The target was an amino acid-binding ACT domain protein.

Target sequence: MKIKQISIFLENTAGRIADVTKALKEAGVNLRALMIADTADFGILRIIADDSEHALEVLKKAKFTTRTTDVLAVSVKDSVGSLHEVMQLFQSHGINIEYLYASMEKTGNTAVIIFKVEDADKGLAVIKNAGLSGSHSL

Starting binder sequence: GITVKQAIELAKDSAMEVFGVSEADRPLVKVFYSYEDLNESAEGFHGFVEIDGKDVAIAYVKDGKFFLVSYADINELLKEVDLN

Predicted structure:
């Protein structure tokens, strides 16, 4: 499925992640997935929240610099070769993957992987036709 | 040093140069930031850069230098400007 990711600029990663999670905890927002990218100078925390509009409002009120981005939630069977088949599916359809990360959500023998792709609408069509459209609660 | 307002314009100019955006398309270039006083020093400035609805870069200022890095890969330096 196509869902909203929030990207958050962190001036000093160590202290600021806790500030983000505190703000979301106080607002009753649960995180479904996250990843961090960092350099020597700063970090970018990327999150999937259970209520992305509320999360965004809370983080903006807390003066974090944020952006929302469309990403794909893809159901991947928890078995050997399943992720490779998804990678091949994207490659064969010319879908450029910019980054990916796992969600904390797991249902039975499947997991949900978050993909940021260059063309989200094309990527969504590809995963829907393959029956991988993220039928989980993300 | 430069001001936050000047850093925002530098971010737009830099992104247009790196991504080959014409002056006619300058209105498609947006910078998202959380600063209230645009006349303050740009030291510590940061913002997300969008072109035509697509997130393309992150701009920031540190130690008298302006940096533009790729949104998709923040370790990919796109442009650096010495502000001294």

Every structure and binding effect described here was computed, and none was measured.

The first mutant changed binder asparagine 75 to tyrosine, at a loop position that only brushed target Asp38 and Thr39. When this edit was introduced, predicted binding weakened. The tyrosine lay against target Ala37, Thr39, Phe42 and Ile44 and hydrogen-bonded to Arg46, but binder Tyr71 and Ala72 lost contacts, so the ring may have displaced its own loop. The starting design remained the parent sequence, the best so far and the basis for each comparison.

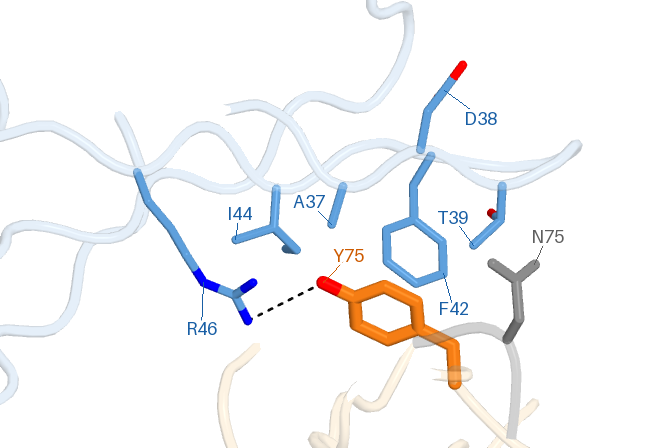
Asparagine 75 to tyrosine, with the old side chain in gray, the new one in orange, and target residues including Phe42 and Arg46 in blue. Throughout, dashed lines are the polar contacts of just the one model drawn; the text follows the consensus of the predictions, so the two can differ.

Next came phenylalanine 48 to valine, in the binder's second strand, where the ring touched target Ser7, Phe9, Ile44 and Thr65 through Arg67. In the presence of valine, modelled binding appeared diminished. Valine reached only target Phe9 and Arg67, probably leaving much of this strand surface uncovered.

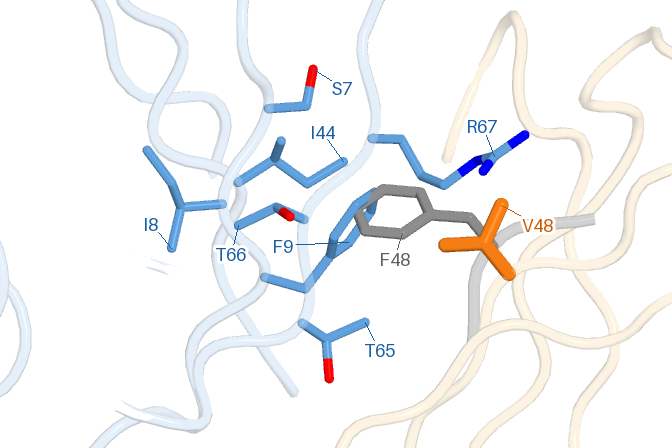
Phenylalanine 48 to valine, beside target Phe9, Ile44 and Arg67.

Another mutant combined phenylalanine 32 to arginine with isoleucine 74 to valine. In the binder's first strand, Phe32 rested on target Arg67, while binder loop residue Ile74 covered target Ala37 through Thr39, Phe42 and Ile44. With both edits, the binder was predicted to hold the target about as firmly. The arginine put like charge near target Arg67 and the valine covered less, though a new backbone hydrogen bond from binder Gly53 to target Arg67 may have compensated.

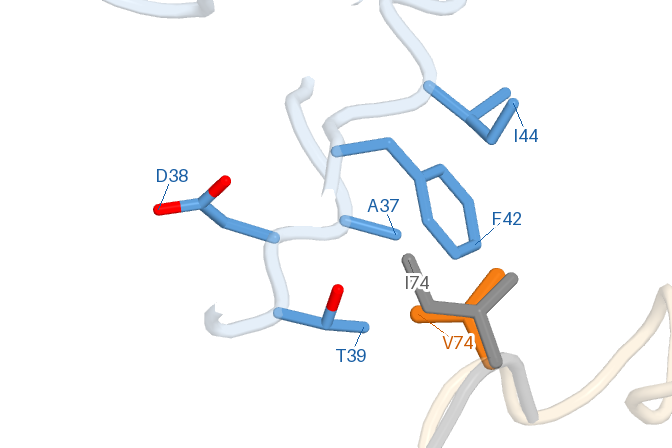
Isoleucine 74 to valine, beside target Ala37, Thr39 and Phe42.

Two binder loop edits followed, serine 34 to leucine and tyrosine 71 to glutamate. The serine hydrogen-bonded to target Thr65 and the Lys63 backbone; the tyrosine bonded to target Ser7, Thr69 and, through backbone, Arg46. When these entered the parent sequence, computed binding weakened greatly. Leucine touched target Lys63 through Phe64 and Thr65, and glutamate paired with target Arg46, but the original hydrogen bonds were gone. Either edit could have been responsible.

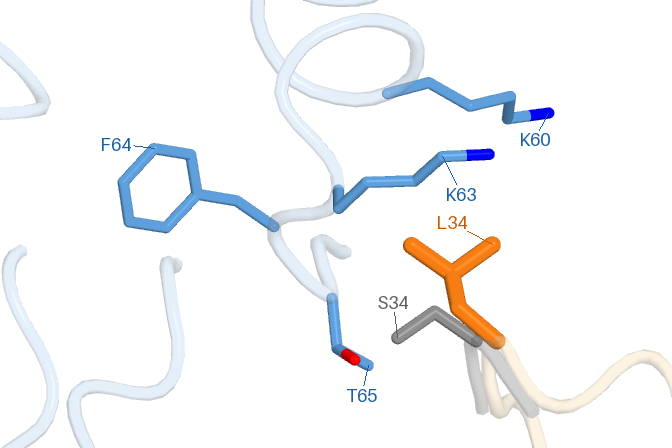
Serine 34 to leucine, near target Lys63, Phe64 and Thr65.

Serine 34 to tryptophan was then paired with tyrosine 60 to lysine. The serine bonded to target Lys63 and Thr65, and the tyrosine, in the binder's third strand, covered target Phe9, Asp41 and Phe42 and hydrogen-bonded to Asp41. In their presence, predicted binding appeared sharply diminished. Tryptophan touched only target Lys63, lysine touched only target Phe42, and binder Glu36 lost its salt bridge. Both polar and aromatic losses plausibly contributed.

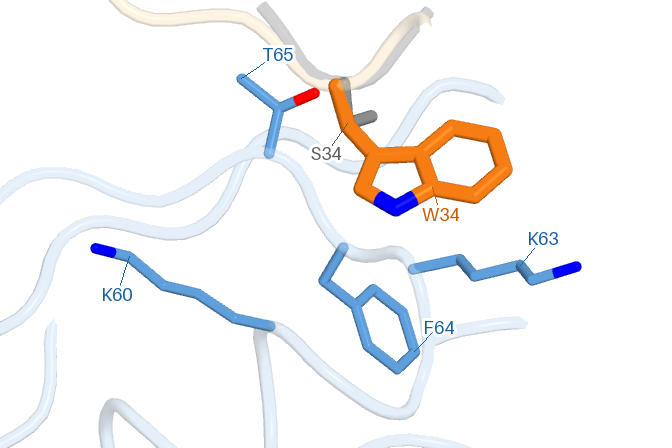
Serine 34 to tryptophan, near target Lys63, Phe64 and Thr65.

Phenylalanine 32 to tyrosine and phenylalanine 48 to methionine altered binder rings that both touched target Arg67, the latter also reaching Ser7, Phe9 and Ile44. With these edits, the modelled binder held the target far less firmly. Tyrosine stayed on target Arg67, while methionine gained target Ile8 but gave up Ser7 and Ile44. A flexible chain may have been a poor substitute for a flat ring, although this pair alone could not establish that.

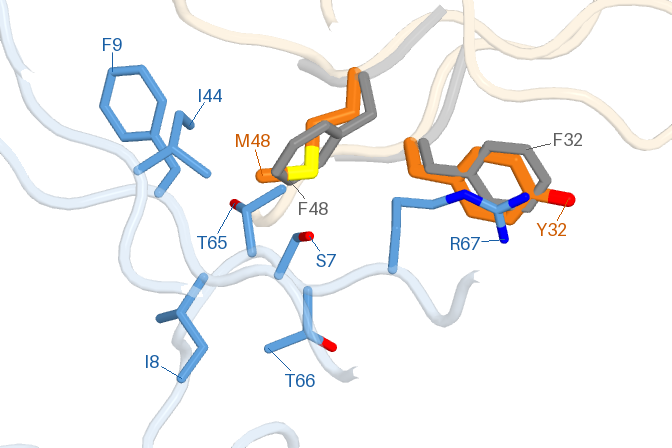
Phenylalanine 48 to methionine and phenylalanine 32 to tyrosine, with target Phe9, Ile44 and Arg67.

The next mutant carried aspartate 55 to tyrosine and asparagine 75 to histidine. The aspartate, in the binder's third strand, formed a salt bridge with target Arg67 and a hydrogen bond to Thr69; the asparagine grazed target Asp38 and Thr39. When both were introduced, predicted binding fell steeply. Tyrosine hydrogen-bonded to target Arg67 and histidine to the target Asp38 backbone, but the salt bridges to that arginine from binder positions 55 and 50 vanished. Lost charge pairing was a likely contributor.

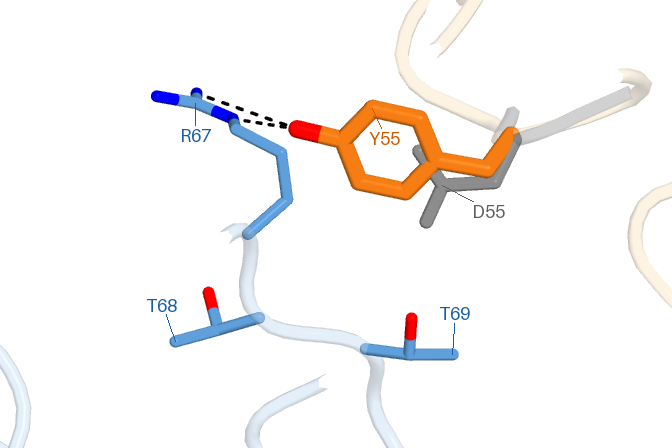
Aspartate 55 to tyrosine, beside target Arg67, Thr68 and Thr69.

Tyrosine 33 to isoleucine changed a binder loop residue that only skimmed target Thr65. In the presence of this edit, computed binding appeared essentially unaffected. Isoleucine made the same glancing contact, suggesting that the ring had contributed little to the interface.

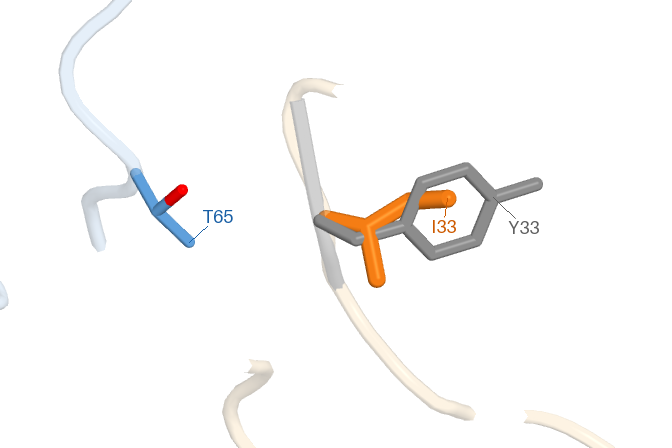
Tyrosine 33 to isoleucine, near target Thr65.

Phenylalanine 32 to tyrosine was then tried alone, at the binder position resting on target Arg67. With tyrosine, the binder was expected to hold the target about as firmly. The contact persisted, and the added hydroxyl seemed harmless. That pointed to methionine 48 as the costly edit in the earlier pair.

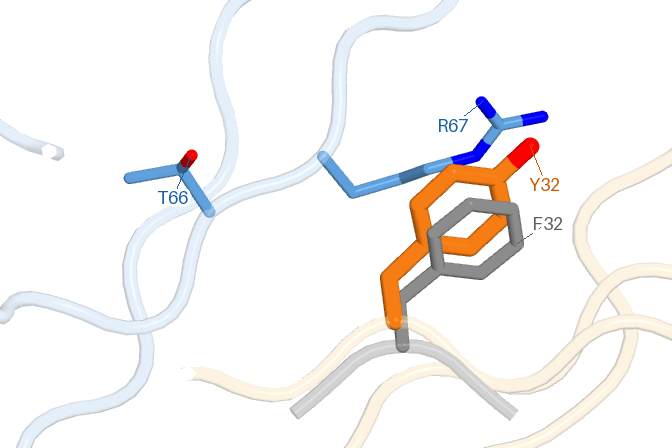
Phenylalanine 32 to tyrosine, beside target Thr66 and Arg67.

Isoleucine 74 to lysine replaced the binder side chain lying over target Ala37 through Thr39, Phe42 and Ile44. When it was introduced, modelled binding was greatly weakened. Lysine still touched target Ala37, Phe42 and Ile44, but brought positive charge close to Arg46, and binder Tyr71 and Ala72 lost contacts. Repulsion and the cost of placing charge on a greasy patch probably both mattered.

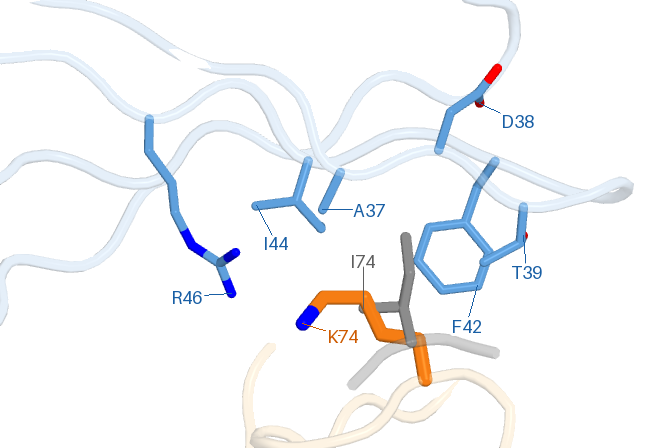
Isoleucine 74 to lysine, with target Phe42, Ile44 and Arg46.

Phenylalanine 48 to glutamate came with valine 69 to lysine. The ring spanned the target surface around Phe9, Ile44 and Thr66, whereas the valine, in the binder's fourth strand, scarcely reached target Phe42. In the presence of both, predicted binding appeared severely diminished. The binder could not be placed reliably, so no new contacts could be read. Burying a carboxylate where the ring had been was one plausible cause.

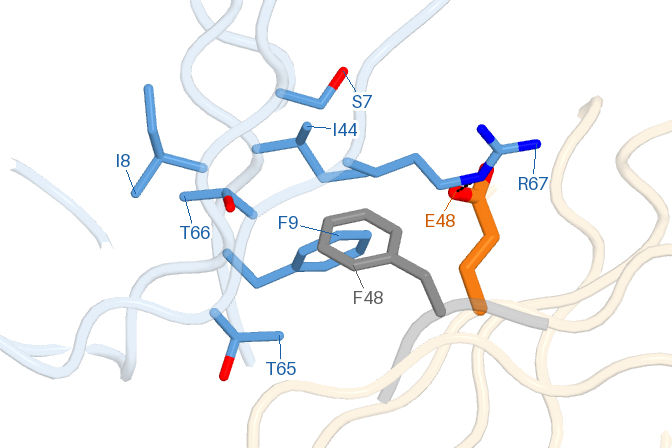
Phenylalanine 48 to glutamate, with target Phe9, Ile44 and Thr66.

Phenylalanine 48 to leucine replaced that same broadly contacting binder ring on its own. With leucine, the binder was predicted to hold the target far less firmly. Leucine touched only target Thr65 and Arg67, missing Phe9 altogether. Since the smaller valine had cost less, shape seemed to matter beyond size or hydrophobicity.

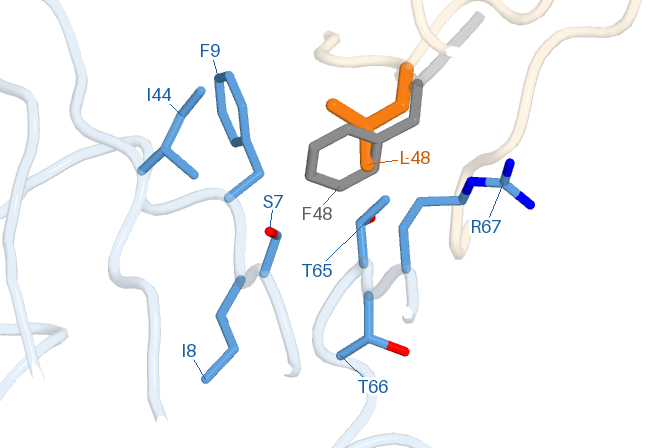
Phenylalanine 48 to leucine, beside target Phe9, Thr65 and Arg67.

Aspartate 55 to tyrosine returned alongside tyrosine 71 to arginine. The binder's aspartate had engaged target Arg67 and Thr69, and its tyrosine target Ser7, Arg46 and Thr69. When these entered the parent sequence, computed binding weakened. The new tyrosine merely leaned on target Arg67, while the arginine paired with target Glu98 but approached the positive Lys116. The new salt bridge apparently did not repay the lost polar contacts.

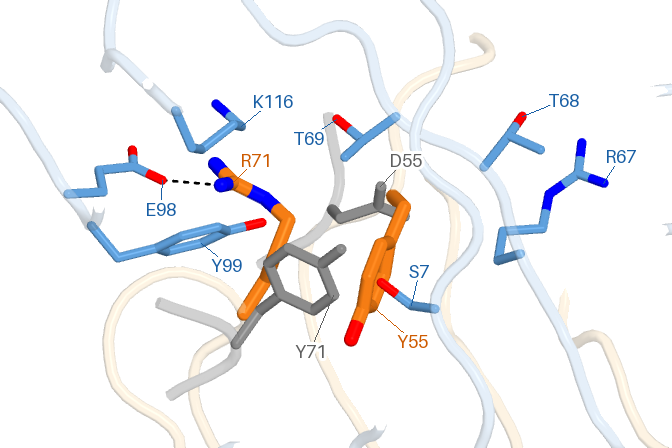
Tyrosine 71 to arginine and aspartate 55 to tyrosine, with target Arg67, Glu98 and Lys116.

Glutamate 36 to tyrosine and isoleucine 74 to tyrosine both lay in binder loops. The glutamate formed a salt bridge with target Lys63, and the isoleucine covered the patch around target Phe42. In their presence, modelled binding appeared much diminished. Binder Tyr36 found no lasting partner, and Tyr74 hydrogen-bonded to target Arg46 while binder Asp55, Tyr71 and Ala72 lost contacts. The missing salt bridge, crowding by the larger ring, or both could have explained it.

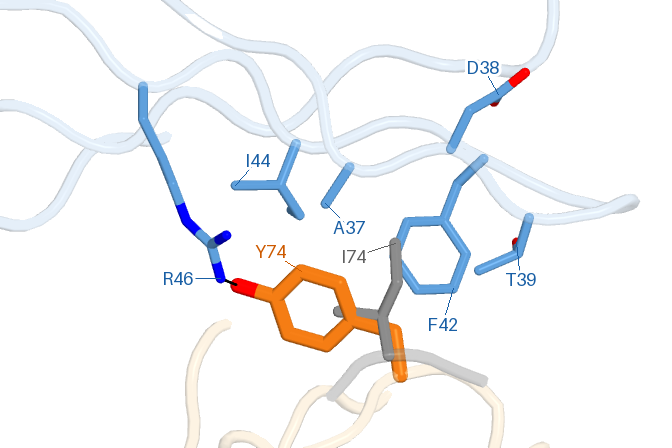
Isoleucine 74 to tyrosine, beside target Phe42, Ile44 and Arg46.

Histidine 46 to asparagine was combined with tyrosine 71 to asparagine. The histidine, in the binder's second strand, touched target Phe9 and Glu11 and hydrogen-bonded to Thr65; the tyrosine bonded to target Ser7, Arg46 and Thr69. With these edits, the binder was predicted to hold the target more firmly, and this mutant became the parent sequence. Binder Asn46 retained target Phe9 and Thr65, binder Asn71 kept the backbone bond to target Arg46, and binder Phe48 gained target Ile8. Smaller side chains may have let the surfaces settle together, but the contacts did not clearly explain the gain.

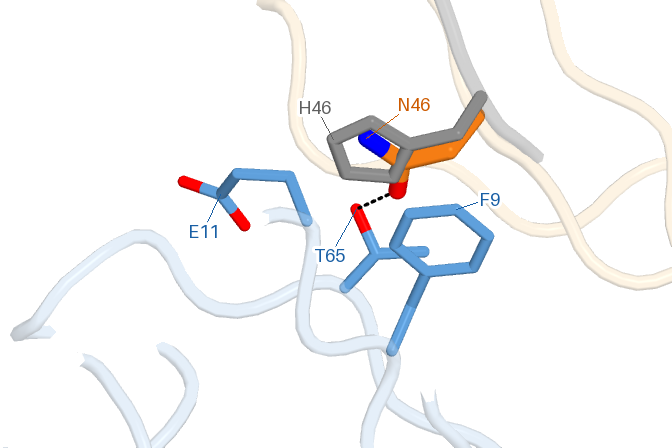
Histidine 46 to asparagine, with target Phe9, Glu11 and Thr65.

Next came phenylalanine 32 to glutamate and lysine 54 to arginine. The ring rested on target Arg67, and the lysine, in the binder's third strand, had no persistent target partner. When both were introduced, predicted binding improved, and both were carried forward. Glutamate lightly touched target Thr65 through Arg67, arginine grazed that same Arg67, and binder Gly53 gained a backbone hydrogen bond to it. That bond or the added negative charge nearby may have helped, though neither edit was tested alone.

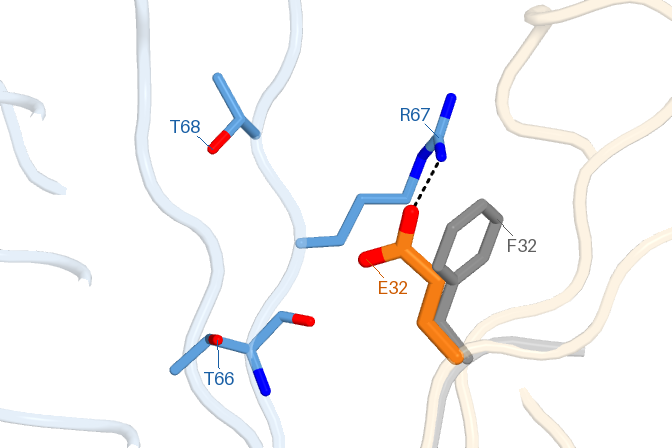
Phenylalanine 32 to glutamate, beside target Thr66, Arg67 and Thr68.

Tyrosine 33 to threonine revisited the binder loop residue that skimmed target Thr65. In the presence of threonine, computed binding appeared enhanced, and the edit was kept. Threonine itself hardly touched the target, but neighbouring binder Ser34 gained a backbone hydrogen bond to target Thr65. As isoleucine had changed little in an earlier parent sequence, a small polar residue may have positioned this loop better.

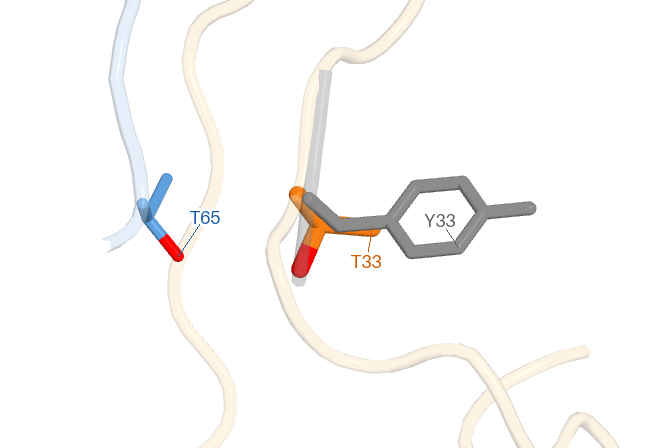
Tyrosine 33 to threonine, near target Thr65.

That mutant was the best overall, with a confidently modelled interface and far better predicted binding than the start. It carried Glu32, Thr33, Asn46, Arg54 and Asn71. In its model, salt bridges joined binder Glu32 to target Arg67 and binder Arg54 to target Glu118.

Final binder sequence: GITVKQAIELAKDSAMEVFGVSEADRPLVKVETSYEDLNESAEGFNGFVEIDGRDVAIAYVKDGKFFLVSNADINELLKEVDLN

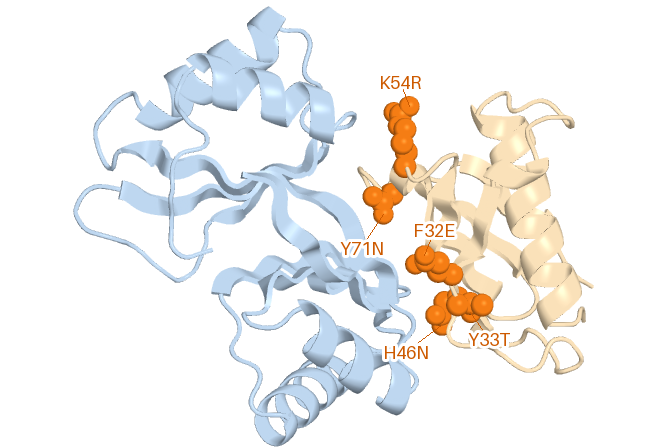
The whole final complex, with the target in pale blue, the binder in pale orange, and side chains that differ from the start as orange spheres.

Taken together, the predictions favored a binder with phenylalanine at 48, spread over the target's strands, and a branched hydrophobic residue at 74, against target Phe42 and Ile44. Binder Ile58 and Tyr60 completed the cover of target Phe9, and binder Lys62 paired with target Asp41. Around that core, they favored acidic binder residues at 32, 50 and 55 facing target Arg67, small polar ones at 33, 34 and 46 near target Thr65, and a neutral residue at 71 that kept its backbone bond to target Arg46, although much of this rested on paired edits or contacts alone. They disfavored every replacement tried for binder Phe48, lysine at 74 and tyrosine at 75, as well as combinations that put bulky residues at 34 or 74, charge at 71, or tyrosine in place of Asp55.